A helical protein surface that mixes glutamates and glutamines with small residues poses a chemical problem: a binder must replace the water around the polar groups while fitting closely over the shallow spaces between them. Here the surface belongs to a pyridoxamine 5'-phosphate oxidase N-terminal domain-containing protein from Cyanophyceae, and the binder is a nanobody. All structures and binding effects below are computed; none is measured.

Target sequence: MPKLSSEKLHQLYHDFTKQFKSVVLATTSEIGEPQASYAPCVMDKARNIYVFVSGLSAHTQNLTTTGKVSALFVQDESQTTQMFARQRLSYSCTASLLERDSELWQAIAQQFEARFGSIVELMIGLPDFRIFQLRPHSGRFVLGFGAAYDIDPNDLSQLIDRKEDNDQTEGG

Starting nanobody: DVQLQESGGGLVQAGGSLRLSCAASGSISSLNSMGWWRQAPGKEREFVARITSSGRIYLADSVKGRFTISIDSAENTLALQMNRLKPEDTAVYYCFATRNEIYWGQGTQVTVSS

Predicted complex (target, then binder):
């Protein structure tokens, strides 16, 4: 297959998350029990992810107690030609609860309302619903065979070729 | 798409009042929410007020008790009644509306003199 230019690759990366209204979450309990789940989401321009979750669910408890989550966007199977090379983007994130009625909470509530409609207003008024901010610090974008890229931890808008990873570790 | 036009800004003495209006293209009943953000020179935009389709009202702490947000169904407009204005309320006030995205007006200047 012809290789993508860096310009086209970065355009595909920037556009990839626009097709998703929800994100798959990998969380752990305080004792290390893993859990897979998902949540409706929005993103800001800094690529923070915001999830709208019930306070009664296990992933909400895990986000609260550990502050850690892996967020996964994965292309639908019906749109995947080669399942061994399914397109996906994962971020390792720290998580924190948005303070209800803060300016950030109001801005994000507006985005959820725009994306999901007036049902958001009904649900957000219930005391058990919460918004968490997931702040990426690393990630990986897979576009296909031979096309796996690490996210630049210093600039989340940029990709690093996985084979171009420096053998120098973060021990610095 | 939703087009928004603000009006009612101006110069007012501290302690005075102003009423801002925001006219929307199409029926306000089709919107999920409407409201106001403001931006003072050299500062980031600051939330002021929001009213939702169910009538729930959110106000910034700095304006509670002084500002009232409402829908004028007869004029198809959003209103912001601003009472007991302070110099720190000086800003450009931007109307917004949400439906399938967030729409913004061009802003109206409010200046509160001491």

Numbering is sequential along each chain, with no antibody scheme. Edits always refer to the binder. Each mutant is built from and compared with the baseline, the best design so far.

In CDR3, the binder's T98 rests against the target's Q110, and its I102 against Q110 and Q111. With T98Y+I102N, is the binder predicted to become less sticky?

Yes, far less, and no reliable pose emerges. Tyrosine may be too large for position 98, while asparagine gives up a nonpolar contact, but the two effects cannot be separated.

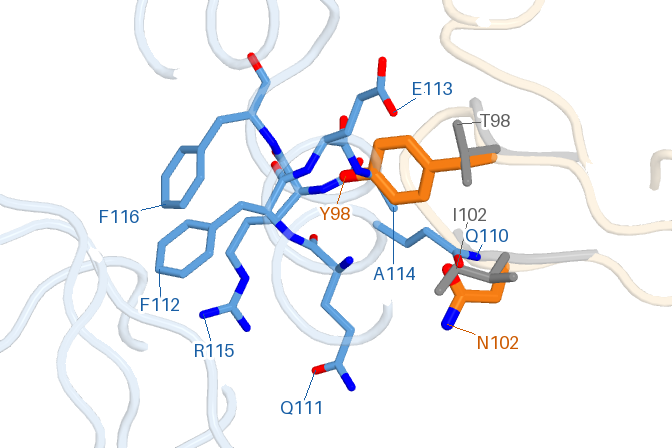
T98Y+I102N laid onto the baseline pose near target Q110, Q111 and A114, with old side chains gray, new ones orange and target residues blue. The close-ups each come from a single predicted structure, whose polar contacts are dashed; the text follows the consensus of the predictions, so the two can differ.

The binder's T52, in CDR2, lies against the target's E121, and T98 against Q110. Where does T52S+T98V stand in predicted binding?

Far behind the baseline, with no dependable placement. Both edits are conservative: one removes a methyl group, the other swaps a hydroxyl for a methyl. At least one of these threonines seems to matter for more than its rough size.

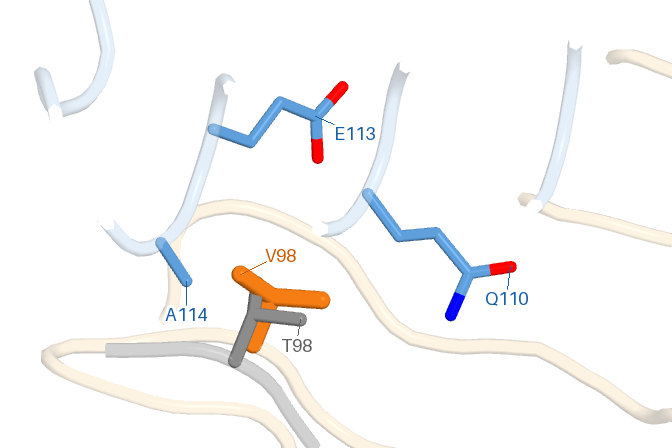
T98V beside target Q110, E113 and A114.

In CDR1, N32 hydrogen-bonds to the backbone of the target's E113 and touches G117 and S118. In CDR3, N100 grazes the target's A114. Is the predicted effect of N32L+N100S on affinity positive, negative or null?

About null, so the baseline stays. L32 loses the hydrogen bond but lies against E113, G117 and S118, while S100 still only grazes A114. Elsewhere, T52 gains a hydrogen bond to E121, and T98 meets E113 and A114. The added contacts may offset the lost bond.

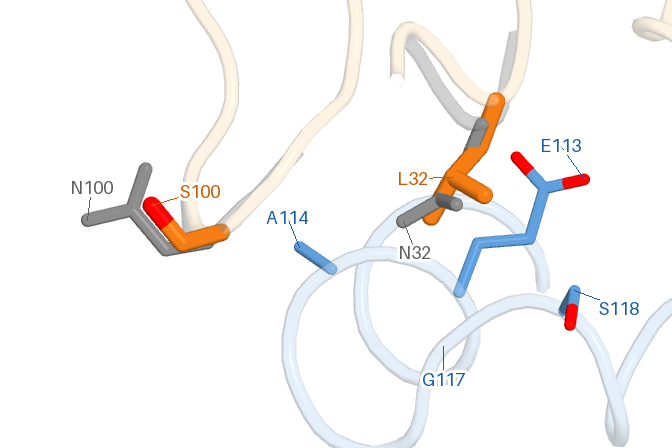
N32L+N100S near target E113, A114, G117 and S118.

The ring of Y58, in CDR2, leans on the target's W105 and Q106, while T98 meets Q110. Does Y58V+T98R weaken the modelled grip?

Yes, greatly, and the complex cannot be placed with confidence. Valine lacks the ring's reach, and arginine puts a long, charged chain where a compact one fitted. Either could be responsible.

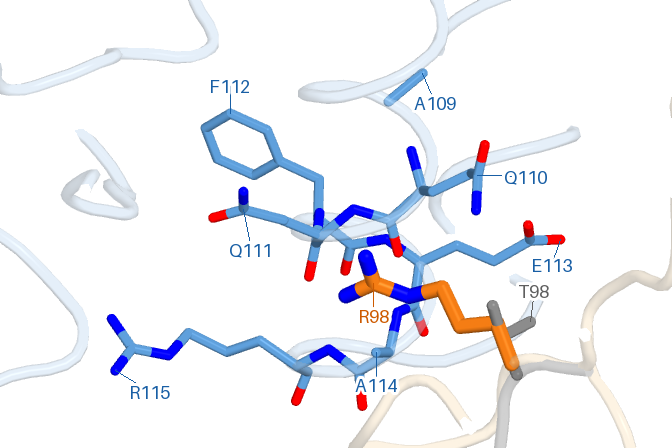
T98R laid onto the baseline pose near target Q110, E113 and A114.

In CDR3, F96 presses on the target's Q110, R99 brushes E113 and A114, and E101 brushes A114. How does F96Q+R99M+E101V compare in expected binding?

It falls far behind, without a trustworthy pose. F96 has the firmest contact of the three, so losing its flat ring is a plausible cause, although removing two charges could also alter the loop.

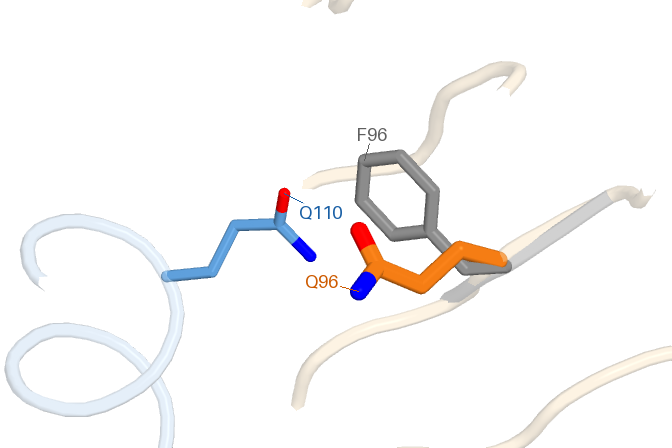
F96Q laid onto the baseline pose beside target Q110.

The binder's S33 hydrogen-bonds to the target's E113. R50, in CDR2, forms a salt bridge with that glutamate, hydrogen-bonds to Q106 and touches Q110. What is the computed effect of S33R+R50P on affinity?

Strongly negative, with no credible pose. Proline cannot supply R50's polar bonds and may distort its strand. An arginine at 33 keeps a positive charge nearby, but may not fit where serine did.

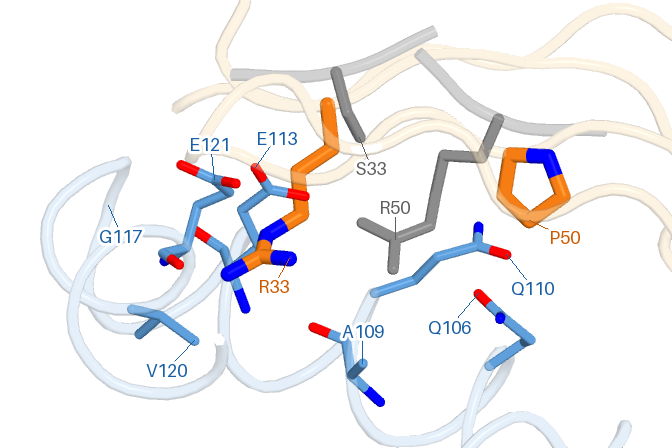
S33R+R50P laid onto the baseline pose near target Q106, Q110 and E113.

The binder's N100 has only a glancing contact with the target's A114, and I102 sits against Q110 and Q111. With N100G+I102T, does predicted stickiness drop?

No, it rises, and this mutant becomes the baseline. G100 makes a backbone-to-backbone hydrogen bond with A114, while T102 only skims Q110 and A114. T98 now rests on A114, and T52 hydrogen-bonds to E121. Glycine may allow a loop shape that asparagine and serine disfavor, though the smaller residue at 102 could also help.

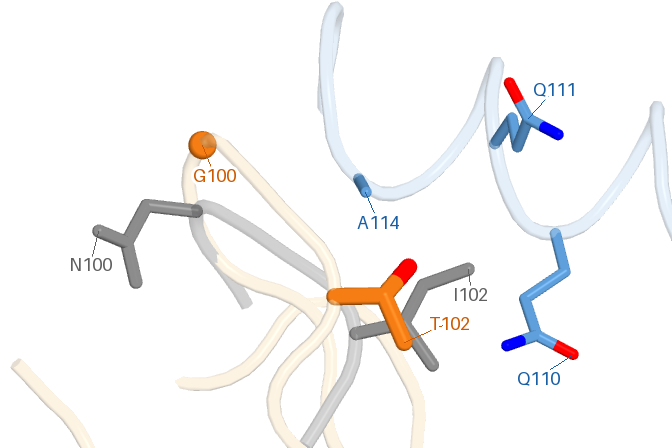
N100G+I102T near target Q110, Q111 and A114.

In this baseline, R56 of CDR2 lies near the like charge of the target's R100, and the binder's R99 brushes A114. Where does R56I+R99N stand in modelled binding?

Far behind, and its placement is uncertain. Removing a repulsion sounds helpful, but R56 also formed a salt bridge with the target's E121 in the starting design. Losing a long, positive side chain in that neighborhood may outweigh any relief, and R99N could contribute.

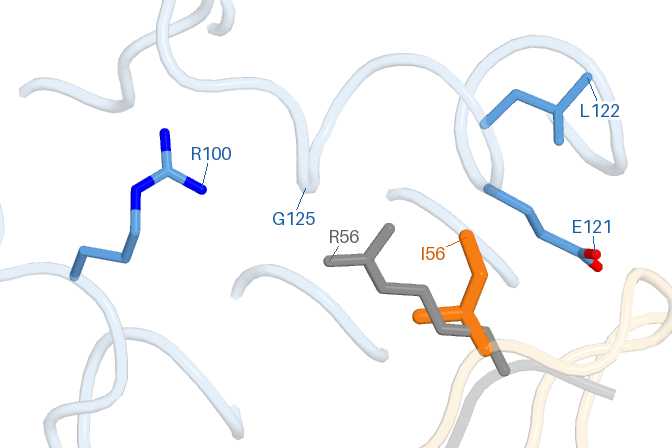
R56I near target R100, E121, L122 and G125.

S53, in CDR2, just reaches the target's E121, and R99 just reaches A114. Which way does S53R+R99Y move predicted affinity?

Upward, and both edits carry forward. R53 lightly touches S118, and Y99 remains marginal at A114. These contacts do not explain the gain. Extra positive charge in CDR2 might suit the acidic surface, but R53 shows no salt bridge.

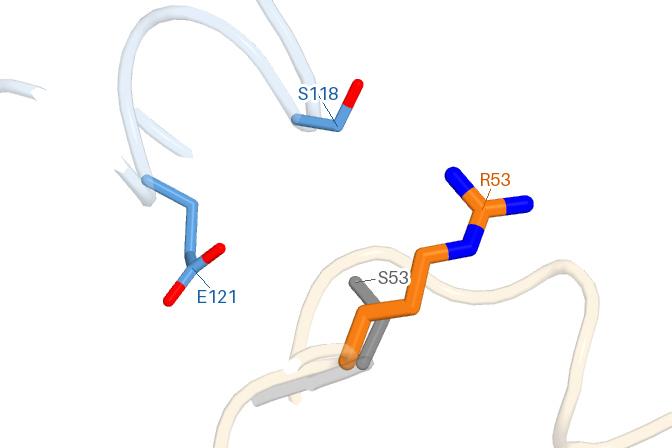
S53R near target S118 and E121.

The binder's Y58 lies on the target's W105 and Q106, and Y99 skims A114. Is Y58A+Y99F expected to make the binder less sticky?

Yes, much less. A58 keeps no stable contact, while F99 skims A114 as before. The binder's W37 also loses its packing against E103, and R50 its packing against E113. The missing ring at 58 is the likelier cause, which agrees with the earlier mutant containing Y58V.

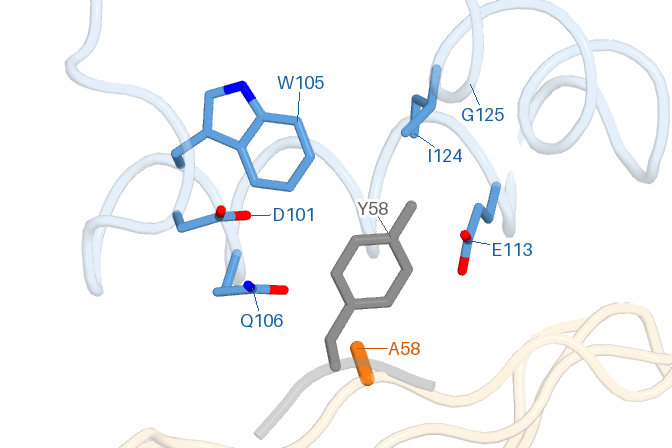
Y58A near target W105, Q106 and I124.

F96 rests on the target's Q110, and the binder's E101 grazes A114. Where does F96Y+E101K fall in computed binding?

Far behind the baseline, with no convincing pose. The added hydroxyl may find no room or partner near Q110, or the charge reversal may disturb CDR3. Both replacements of F96 have come with an edit at 101, so the cause remains open.

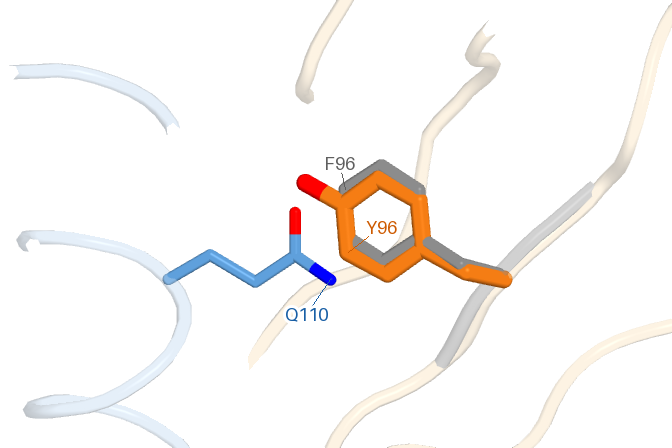
F96Y beside target Q110.

N32 bonds to the backbone of the target's E113 and touches G117, while T98 sits on A114. Is N32L+T98I predicted to be positive, negative or null for affinity?

Strongly negative, leaving no reliable pose. N32L was tolerated in an earlier background, so suspicion falls on T98I. Tyrosine, valine, arginine and isoleucine at 98 all accompany large losses. Because valine nearly matches threonine in size, the hydroxyl may matter as well as compactness.

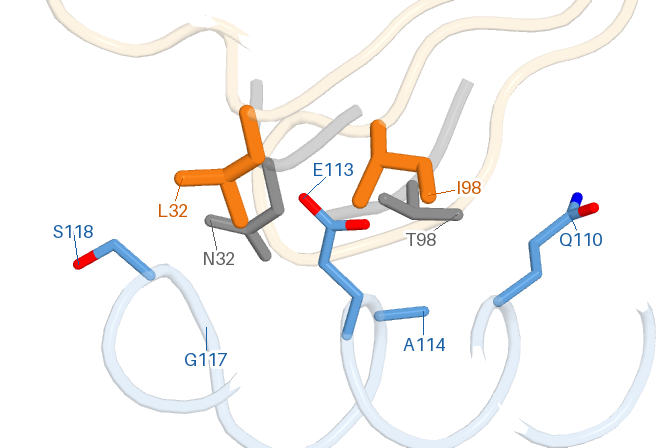
N32L+T98I near target Q110, E113, A114 and G117.

N32 holds the target's E113 backbone and touches G117. R50 hydrogen-bonds to Q106 and pairs with E113's charge, while R56 bonds to the E121 backbone and touches G125. Does N32Q+R50L+R56Y reduce predicted stickiness?

Yes, sharply, and no pose is dependable. Removing both arginines strips positive charge and hydrogen-bond donors from a face that meets glutamates. This probably dominates, though the longer amide at 32 is not tested alone.

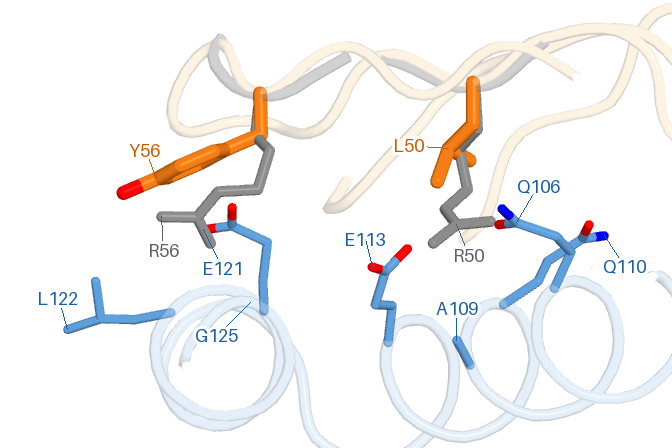
R50L+R56Y laid onto the baseline pose near target Q106, E113 and E121.

The binder's Y99 brushes the target's A114, and T102 brushes Q110 and A114. How does Y99R+T102V compare in predicted binding?

It is behind the baseline. R99 stays marginal, V102 settles against Q111, and R50 loses its packing against E113. Valine restores a contact that isoleucine once made, perhaps at the cost of a better fit elsewhere, but the edit at 99 prevents a firm assignment.

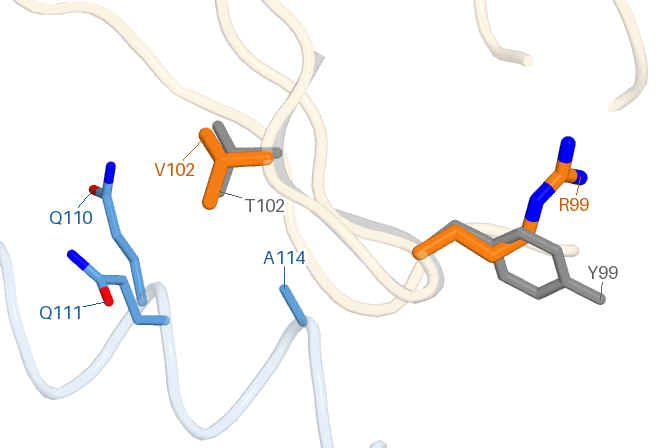
Y99R+T102V near target Q110, Q111 and A114.

N32 bonds to the target's E113 backbone and touches G117, while the binder's Y99 and E101 both graze A114. What is the modelled effect of N32V+Y99R+E101D on affinity?

Positive, and this mutant becomes the baseline. V32 gives up the hydrogen bond and nestles against E113, G117 and E121, while R99 and D101 remain peripheral. Valine may fit the space over the glycine more snugly than leucine does, though no edit is isolated. Since Y99R appears in both a gain and a loss, T102V looks the likelier cause of the preceding setback.

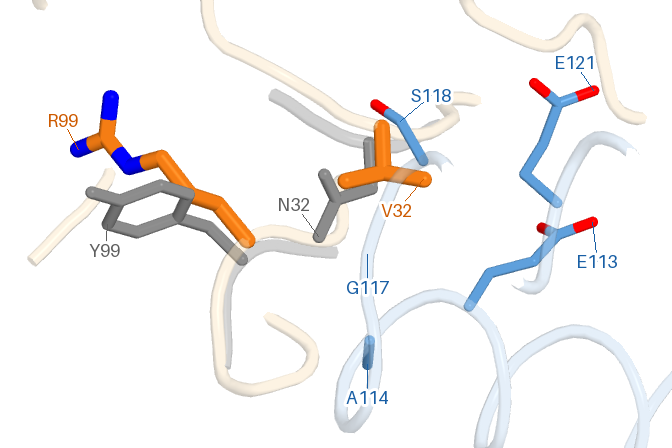
N32V+Y99R near target E113, A114, G117 and E121.

This design is the best overall and is predicted to bind far better than the start, with a confidently modelled interface. It carries N32V+S53R+N100G+E101D+I102T, with position 99 back to arginine.

Final nanobody: DVQLQESGGGLVQAGGSLRLSCAASGSISSLVSMGWWRQAPGKEREFVARITRSGRIYLADSVKGRFTISIDSAENTLALQMNRLKPEDTAVYYCFATRGDTYWGQGTQVTVSS

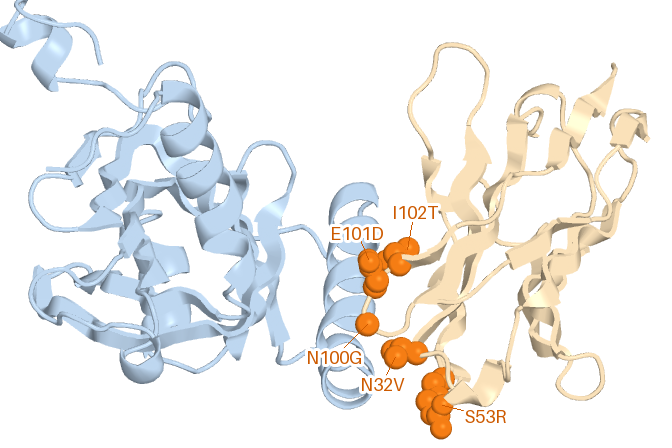
The final complex, with the target pale blue, the binder pale orange and side chains that differ from the start as orange spheres.

For this target, the predictions favor arginines and small hydroxyl groups facing the glutamates. The binder's R50 and S33 engage the target's E113, while T52, S54 and R56 engage E121. Aromatic residues cover the rest: Y58 on the target's W105 and Q106, F96 on Q110, and the unedited framework residues W37 and F47 along the stretch from E103 to Q110.

Near the target's A114 and G117, the predictions favor compact binder residues: valine at 32, threonine at 98 and 102, and glycine at 100 with its backbone bond. Arginine at 53 and aspartate at 101 accompany gains without a clear contact to explain them, and position 99 accepts arginine or tyrosine. The models disfavor removing the arginines at 50 and 56, shrinking Y58, or replacing F96 or T98. Because every mutant combines edits, each of these preferences is an inference.